Substitutions in a minibinder against YbeY

The target is bacterial endoribonuclease YbeY.

Target sequence: MDIYFHNRQRRYSVDMAEFETDCRSVADALTKLFGADKKRQGEHEALCQGELSCVLVSNKRIAELNGLYRGIDKATDVLSFSLDMKDEEGWQLGELYISVERAAAQAEEYGHSLRREMAFLFAHGLLHILGFDHETPAQEKVMFGYQNKILDEVGIKR

Starting binder: RISKYIIIDELLELIKEAKKKYGPYKVERKGNTIYQYYNLADGDTVILIFNPNKDHVKVILELKQ

Here is the predicted structure of the unmutated complex.
């Protein structure tokens, strides 16, 4: 998977090299996990061949995106746009927007590092782009199960 | 690698313009999920699929025949 990172906020100091490494480790671990799962070969192919953008933004910017595309005038921690466009030049999976300001506030509230919170939000958004959802308890168990397993595997601790 | 900014940003700008100029030509609801249908300036159509309680938007581009 090719992941393009953009930091479009200056409010919080982010170790971008660490964040990019963590996100690539999450994607690699998920690729390995799905490669071994007969039922997840479509998701595995997307992870192997797909392109994704991850954009770090302010609360103001992510609230604007929410207003424009979801009709909700408030900030959120992560917002994902999934797109499944494959052509001769590449396979576009979508784009993630993460509010660093919101992630920092949540990390403090939950009692863990900003590093872990941002990796968690990336994993959450990536699973949504791959077509996972958590509308039912069964879907929730599957999706959060993958997120927890991947974070444990890559060693990003509280 | 092609670009730091991906094609999806350009598509989002087209949707924003369509929302501003015309709004959706069709809106459907299935439970908490909303489907908004837009005609883009280039003649293509797009479907935005989202649940207001969730942080995910699915974008389906339908090319003009």
């Amino acid at each position: 998977m090719d992941i393009y990172f953009h930091n479009r906020q200056r409010r919080y100091s982010v170790d971008m090299a660490e964040f990019e490494t963590d996100c690539r480790s999450v994607a690699d671990a998920l690729t390995k996990l799905f490669g071994a799962d007969k039922k997840r070969q479509g998701e595995h192919e997307a992870l192997c061949q797909g392109e994704l953008s991850c954009v770090l933004v302010s609360n103001k910017r992510i609230a604007e995106l929410n207003g424009l595309y979801r009709g909700i005038d408030k900030a959120t921690d992560v917002l994902s746009f999934s797109l499944d466009m494959k052509d001769e030049e590449g396979w576009q999976l979508g784009e993630l927007y993460i509010s660093v300001e919101r992630a920092a506030a949540q990390a403090e509230e939950y009692g863990h590092s900003l590093r872990r919170e941002m990796a968690f939000l990336f994993a959450h958004g990536l699973l949504h782009i791959l077509g996972f959802d958590h509308e039912t308890p069964a879907q929730e168990k599957v999706m959060f199960g993958y997120q927890n397993k991947i974070l444990d595997e890559v060693g990003i601790k509280r | 690698r092609i670009s730091k900014y991906i094609i999806i940003d350009e598509l989002l700008e087209l949707i924003k313009e369509a929302k501003k100029k015309y709004g959706p030509y069709k809106v459907e609801r299935k439970g908490n999920t909303i489907y908004q249908y837009y005609n883009l300036a280039d003649g293509d159509t797009v479907i935005l699929i989202f649940n207001p309680n969730k942080d995910h938007v699915k974008v389906i581009l339908e090319l003009k025949q």

Every structure and binding outcome here is computed, and none is measured.

Trial 1. The starting binder is the first template, meaning the best design so far. Its helix residue Leu11 grazes target Leu83, while loop residue Asp55 touches target Val78 and Ser80, near Asp77. What do Leu11→Pro and Asp55→Ala do together?

Prediction: Computed binding goes down sharply, and no reliable pose emerges. Proline may disrupt the helix, though neither substitution is tested alone.

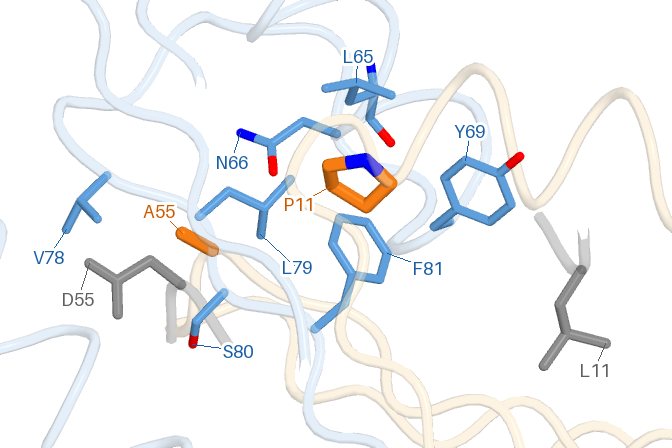
Asp55→Ala and Leu11→Pro are overlaid on the template's pose near target Tyr69, Val78 and Phe81, with old side chains gray, new ones orange and target residues blue. The close-ups each come from a single predicted structure, whose polar contacts are dashed; only those that persist from model to model count as bonds in the text.

Trial 2. The binder's Ile8, in the helix, rests against target Gly94 and Glu95. How does Ile8→Lys fare?

Prediction: It underperforms in silico. Lysine finds no lasting partner, not even the target's acidic Glu95, and binder Leu12 leaves target Phe81. Hydrophobic packing seems to matter more here than charge.

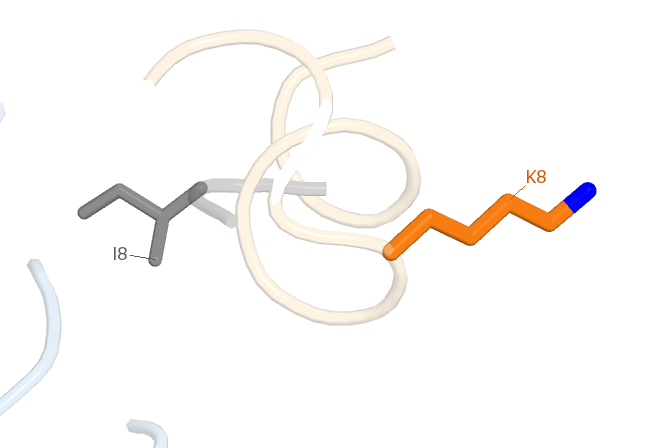
Ile8→Lys is shown with the template overlaid on the new pose and no target residue close enough to draw.

Trial 3. Val59, in the binder's fourth strand, pairs backbones with target Ser82 and touches target Phe81 and Leu83. What follows from Val59→Asn?

Prediction: The substitution is predicted to be harmful, and the binder cannot be placed with confidence. A polar amide probably suits these hydrophobic neighbours poorly, and asparagine favors strands less than valine does.

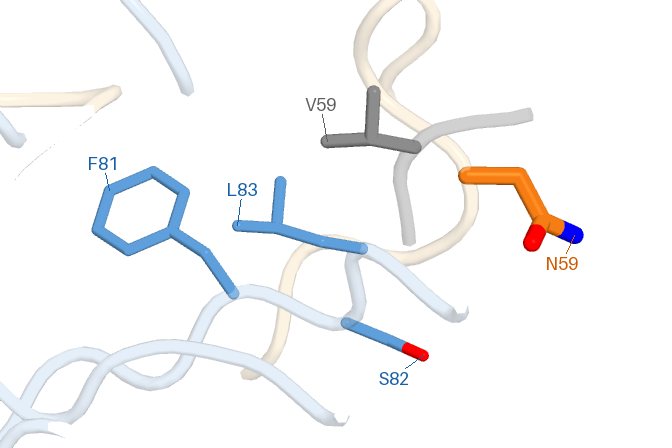
Val59→Asn is shown with target Phe81, Ser82 and Leu83.

Trial 4. The binder's terminal Arg1 has no stable contact, while Phe50, in its third strand, lies against target Arg70. What happens with Arg1→Tyr and Phe50→Ala?

Prediction: Computed binding holds about level, and the template stays. Tyrosine reaches target Glu89, while alanine only brushes target Tyr69 and Arg70. Either both changes matter little or a gain offsets a loss.

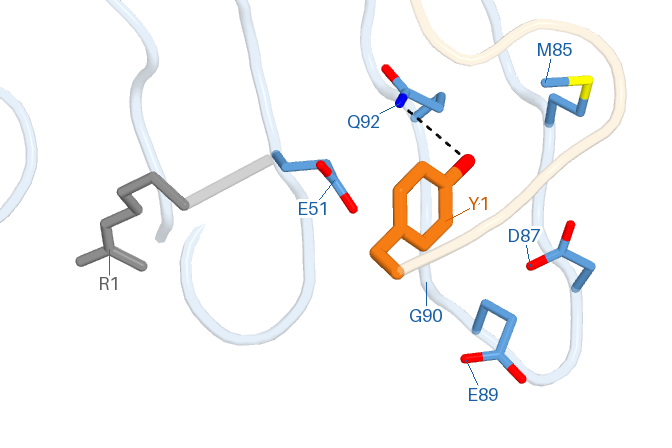
Arg1→Tyr appears near target Asp87 and Glu89, with the template overlaid on the new pose.

Trial 5. In the binder's fourth strand, His56 hydrogen-bonds to target Ser80 and Ser82 and touches target His128, while Leu61 meets target Met85. How do His56→Asp and Leu61→Arg compare?

Prediction: The pair is predicted to be harmless but is not kept. Aspartate touches target Ser80 and His128 without those hydrogen bonds, and arginine has no steady partner. Backbone pairing may be enough to hold the strand.

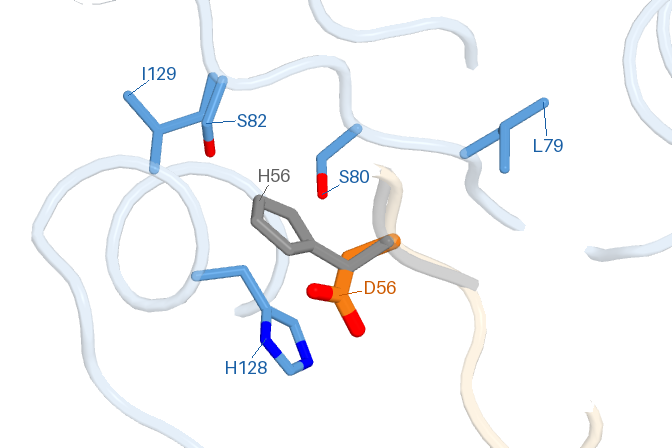
His56→Asp is shown with target Ser80, Ser82 and His128.

Trial 6. The binder's loop residue Asp55 touches target Val78 and pairs backbones with target Ser80, close to the like charge of target Asp77. What does Asp55→Asn do?

Prediction: It outperforms in silico and becomes the template. Asparagine keeps the pairing and hydrogen-bonds to target Arg70, Thr76 and the Val78 backbone. Elsewhere, the backbones of binder Ile7 and Ile8 gain bonds to target Glu95 and Tyr69, respectively. Relief of repulsion may help in this setting, but so may those distant adjustments.

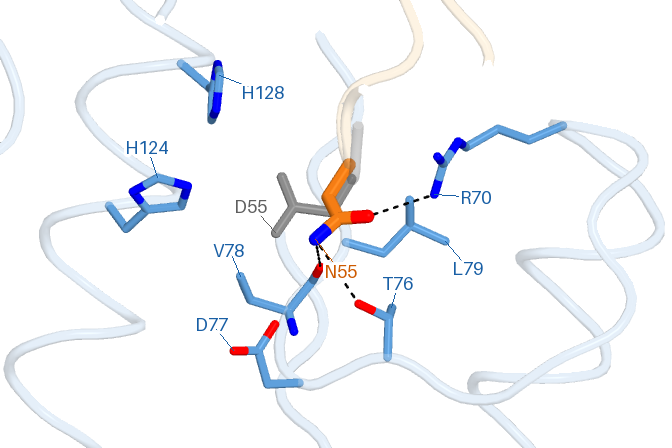
Asp55→Asn is shown with target Arg70, Thr76, Asp77 and Val78.

Trial 7. Asn53, in the same binder loop, only skims target Arg70. Does Asn53→His make a difference?

Prediction: Computed binding goes down. Histidine makes the same faint contact, but the pose shifts, and binder Ile6 and Ile7 lose contacts with target His6, Leu83 and Glu95. The local contacts do not explain the movement.

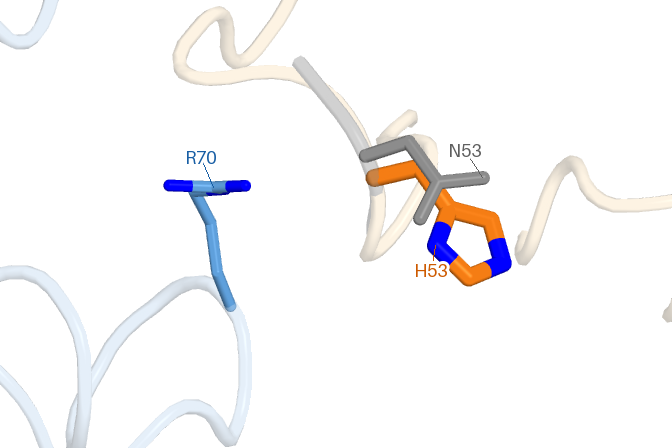
Asn53→His is shown beside target Arg70.

Trial 8. The binder's loop residue Ile6 touches target His6. Its fourth-strand Val57 sits against target Arg70 and Phe81 and pairs backbones with target Ser80 and Ser82. What comes of Ile6→Met with Val57→Thr?

Prediction: The variant underperforms in silico. Methionine has no lasting contact, and threonine keeps the pairing and target Phe81 but loses target Arg70. Either loss could be responsible, as could a hydroxyl in a hydrophobic spot.

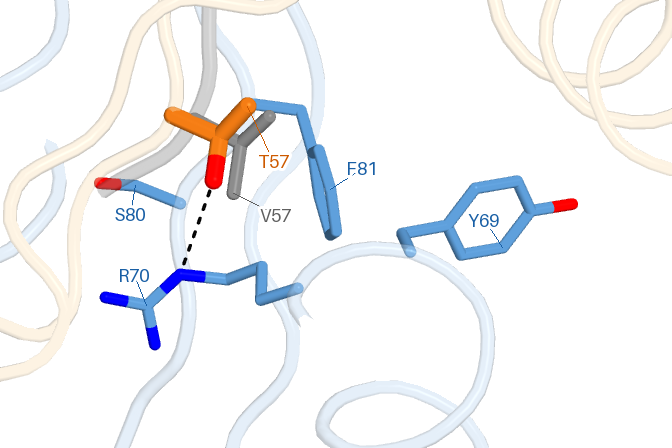
Val57→Thr is shown with target Arg70, Ser80 and Phe81.

Trial 9. The binder's helix residue Ile8 now nestles among target Tyr69, Phe81, Glu95 and Tyr97. How does Ile8→Lys fare on this template?

Prediction: It is predicted to be very harmful. Lysine holds none of these contacts, and binder Ile6 and Ile7 lose packing too. The penalty exceeds that in trial 2, plausibly because there is now a largely aromatic pocket to lose.

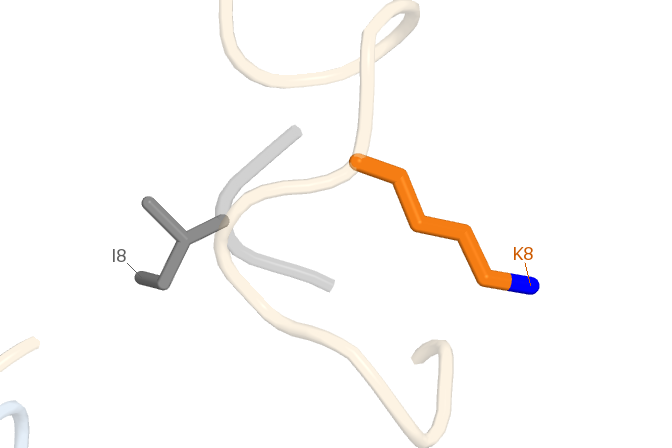
Ile8→Lys is shown with the template laid onto the new pose, where no target residue is within drawing range.

Trial 10. Leu12, on the binder's helix, touches target Leu68. What is the effect of Leu12→Tyr?

Prediction: Computed binding goes up, making this the template. Tyrosine spreads across Glu64, Leu65 and Leu68 on a target helix. The broader packing apparently outweighs a lost salt bridge between binder Lys16 and target Glu64.

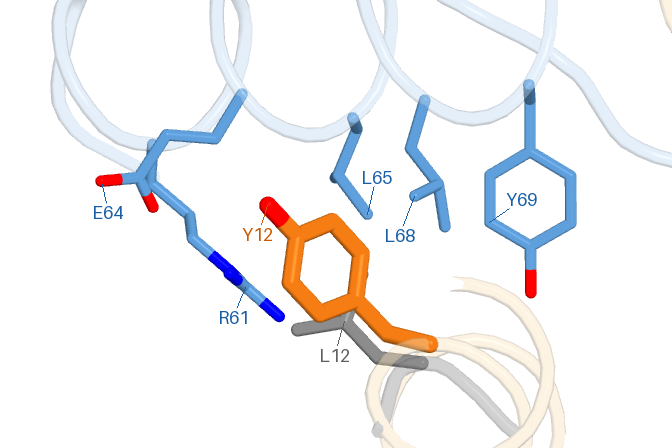
Leu12→Tyr is shown with target Glu64, Leu65 and Leu68.

Trial 11. Leu48, in the binder's third strand, leans on target Tyr69. What does Leu48→Val change?

Prediction: The variant roughly ties in silico and is set aside. Valine still reaches target Tyr69, so a smaller hydrophobic side chain seems sufficient.

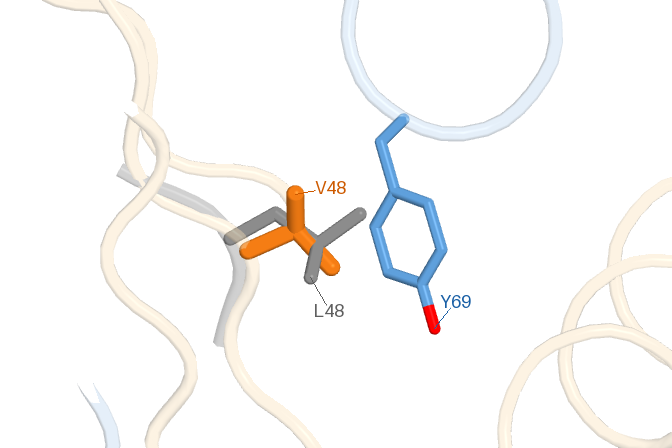
Leu48→Val is shown beside target Tyr69.

Trial 12. The binder's loop residue Asn55 hydrogen-bonds to target Arg70, Thr76 and Ser80 and touches target Leu79. How does Asn55→Ser compare?

Prediction: It is predicted to be harmless, though asparagine stays. Serine keeps all those partners except target Arg70, suggesting that this bond is dispensable.

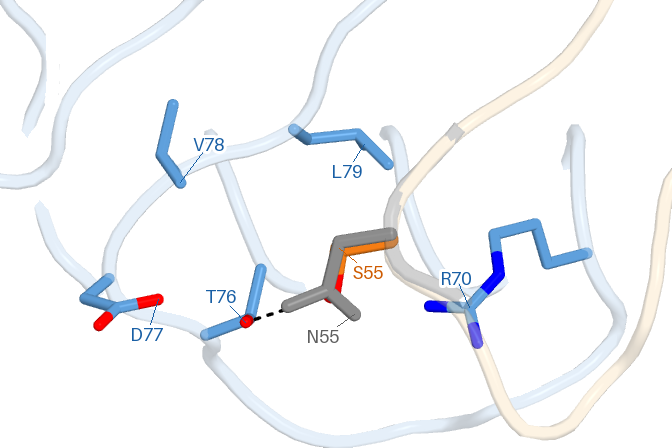
Asn55→Ser is shown with target Arg70, Thr76 and Leu79.

Trial 13. The binder's loop residue Tyr5 touches target Tyr4 and bonds through its backbone to target Ser53, while strand residue Leu48 meets target Tyr69. What about Tyr5→Val with Leu48→Ile?

Prediction: Computed binding barely moves, and neither is kept. Valine only grazes target Glu95, while isoleucine retains target Tyr69. Binder Lys4 now touches target Tyr4, perhaps compensating.

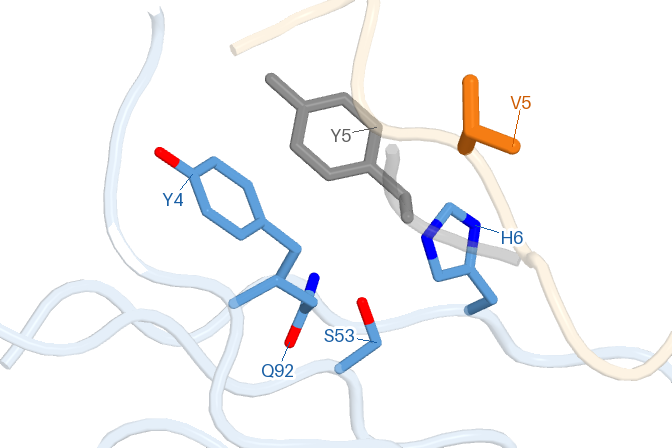
Tyr5→Val is shown with target Tyr4, His6 and Ser53.

Trial 14. The template still has Tyr5 against target Tyr4 and Ser53. What does Tyr5→Val do alone?

Prediction: It performs about as well in silico, leaving the template unchanged. Again valine brushes target Glu95 and binder Lys4 takes over at target Tyr4, so the ring appears unnecessary.

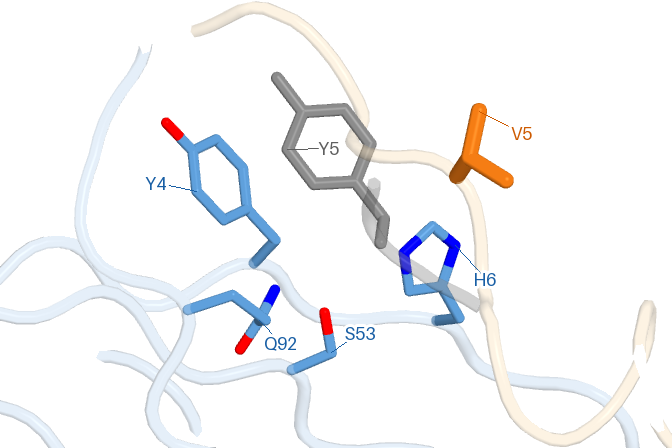
Tyr5→Val alone is shown near target Tyr4 and Ser53.

Trial 15. Binder Tyr5 has those same partners, and helix residue Ile15 lies against target Leu68 and Tyr69. What results from Tyr5→Glu and Ile15→Ala?

Prediction: Together they are predicted to be harmful. Glutamate skims target Ser53 and Glu95, while alanine keeps target Tyr69 but loses Leu68. Thinner helix packing or an acid near target Glu95 could explain the decline.

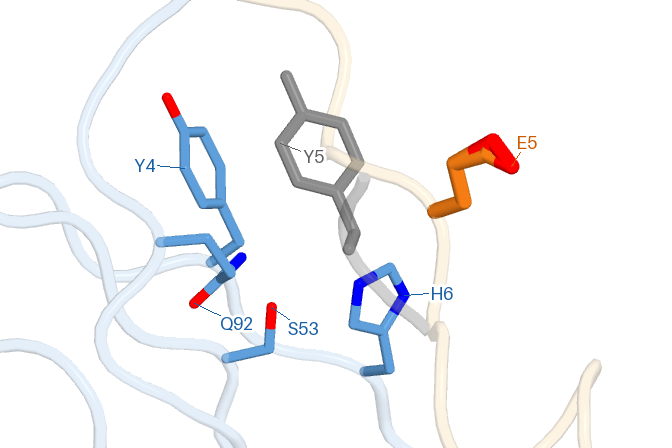
Tyr5→Glu is shown with target Tyr4, His6 and Ser53.

Trial 16. With the binder's helix residue Ile15 still on target Leu68 and Tyr69, how does Ile15→Val fare?

Prediction: Computed binding is essentially unchanged, and isoleucine stays. Valine keeps only target Leu68, while the backbone of binder Tyr12 gains a bond to target Tyr69. A modest trim seems tolerable.

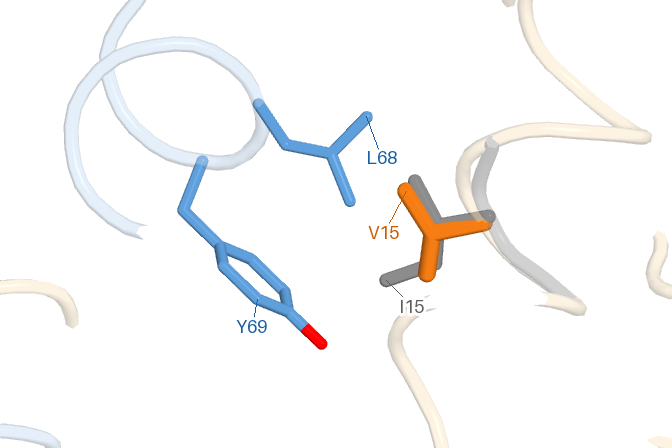
Ile15→Val is shown with target Leu68 and Tyr69.

Trial 17. In the binder's loops, Ile7 touches target Leu83 and Met85 and bonds through its backbone to target Glu95. Lys54 forms salt bridges with target Asp133 and Glu135 and a backbone bond to target Arg70. What do Ile7→Thr and Lys54→Ile do?

Prediction: The pair outperforms in silico and enters the template. Threonine only brushes target Glu95, while Ile54 keeps the backbone bond and lies along target Asp133, His134 and Glu135. Binder Lys4 and Tyr5 gain contacts with target Asp87 and Glu89, respectively. The benefit could come from either loop, and it survives losing the salt bridges.

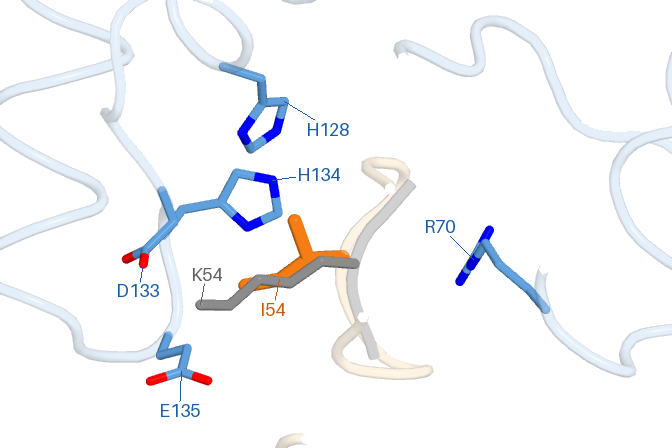
Lys54→Ile is shown with target Asp133, His134 and Glu135.

Trial 18. The binder's loop residue Asn55 bonds to target Arg70, Thr76, Val78 and Ser80. What happens with the reversal Asn55→Asp?

Prediction: Computed binding stays about the same, and asparagine is retained. Aspartate again sits near target Asp77 and pairs with target Ser80, but now hydrogen-bonds to target His124, His128 and His134. These bonds may offset the repulsion, so asparagine's advantage in trial 6 appears to depend on context.

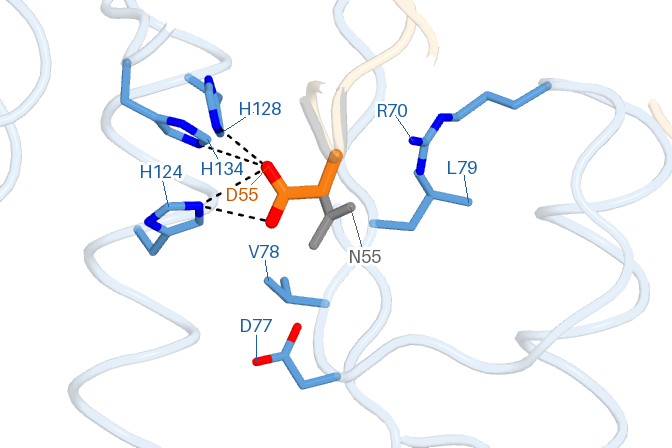
Asn55→Asp is shown with target Asp77, His124, His128 and His134.

The best design comes from trial 17. It carries Ile7→Thr, Leu12→Tyr, Lys54→Ile and Asp55→Asn, has a confidently predicted interface, and far outperforms the start in silico.

Final binder: RISKYITIDELYELIKEAKKKYGPYKVERKGNTIYQYYNLADGDTVILIFNPNINHVKVILELKQ

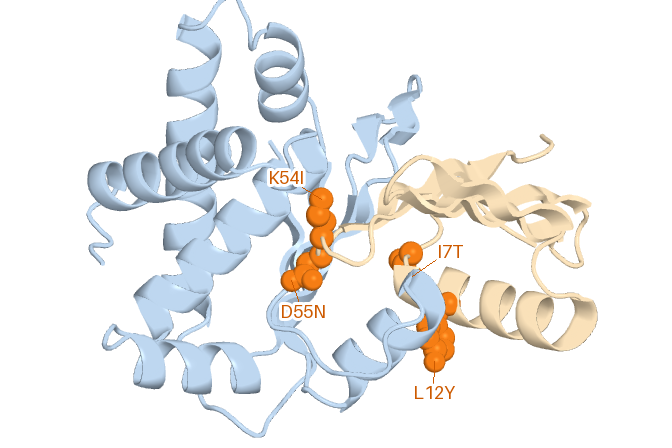
The final complex shows the target in pale blue and the binder in pale orange, with side chains that differ from the start as orange spheres.

Against YbeY, the predictions favor a binder that engages through a helix and a strand. On the helix, they favor hydrophobic Ile8 among target Tyr69, Phe81 and Tyr97, a broad tyrosine at position 12 across target Glu64, Leu65 and Leu68, and isoleucine or valine at 15. On the strand, they favor valines at 57 and 59, pairing backbones with target Ser80 and Ser82 and covering target Phe81 and Leu83.

In the binder's preceding loop, position 55 accepts small hydrogen-bonding side chains, with aspartate's standing dependent on context, and Ile54 is favored in combination with Thr7. Positions 5 and 48 tolerate valine. The predictions argue against lysine at 8, asparagine at 59 and histidine at 53, and against the pairs Pro11 with Ala55, Met6 with Thr57, and Glu5 with Ala15.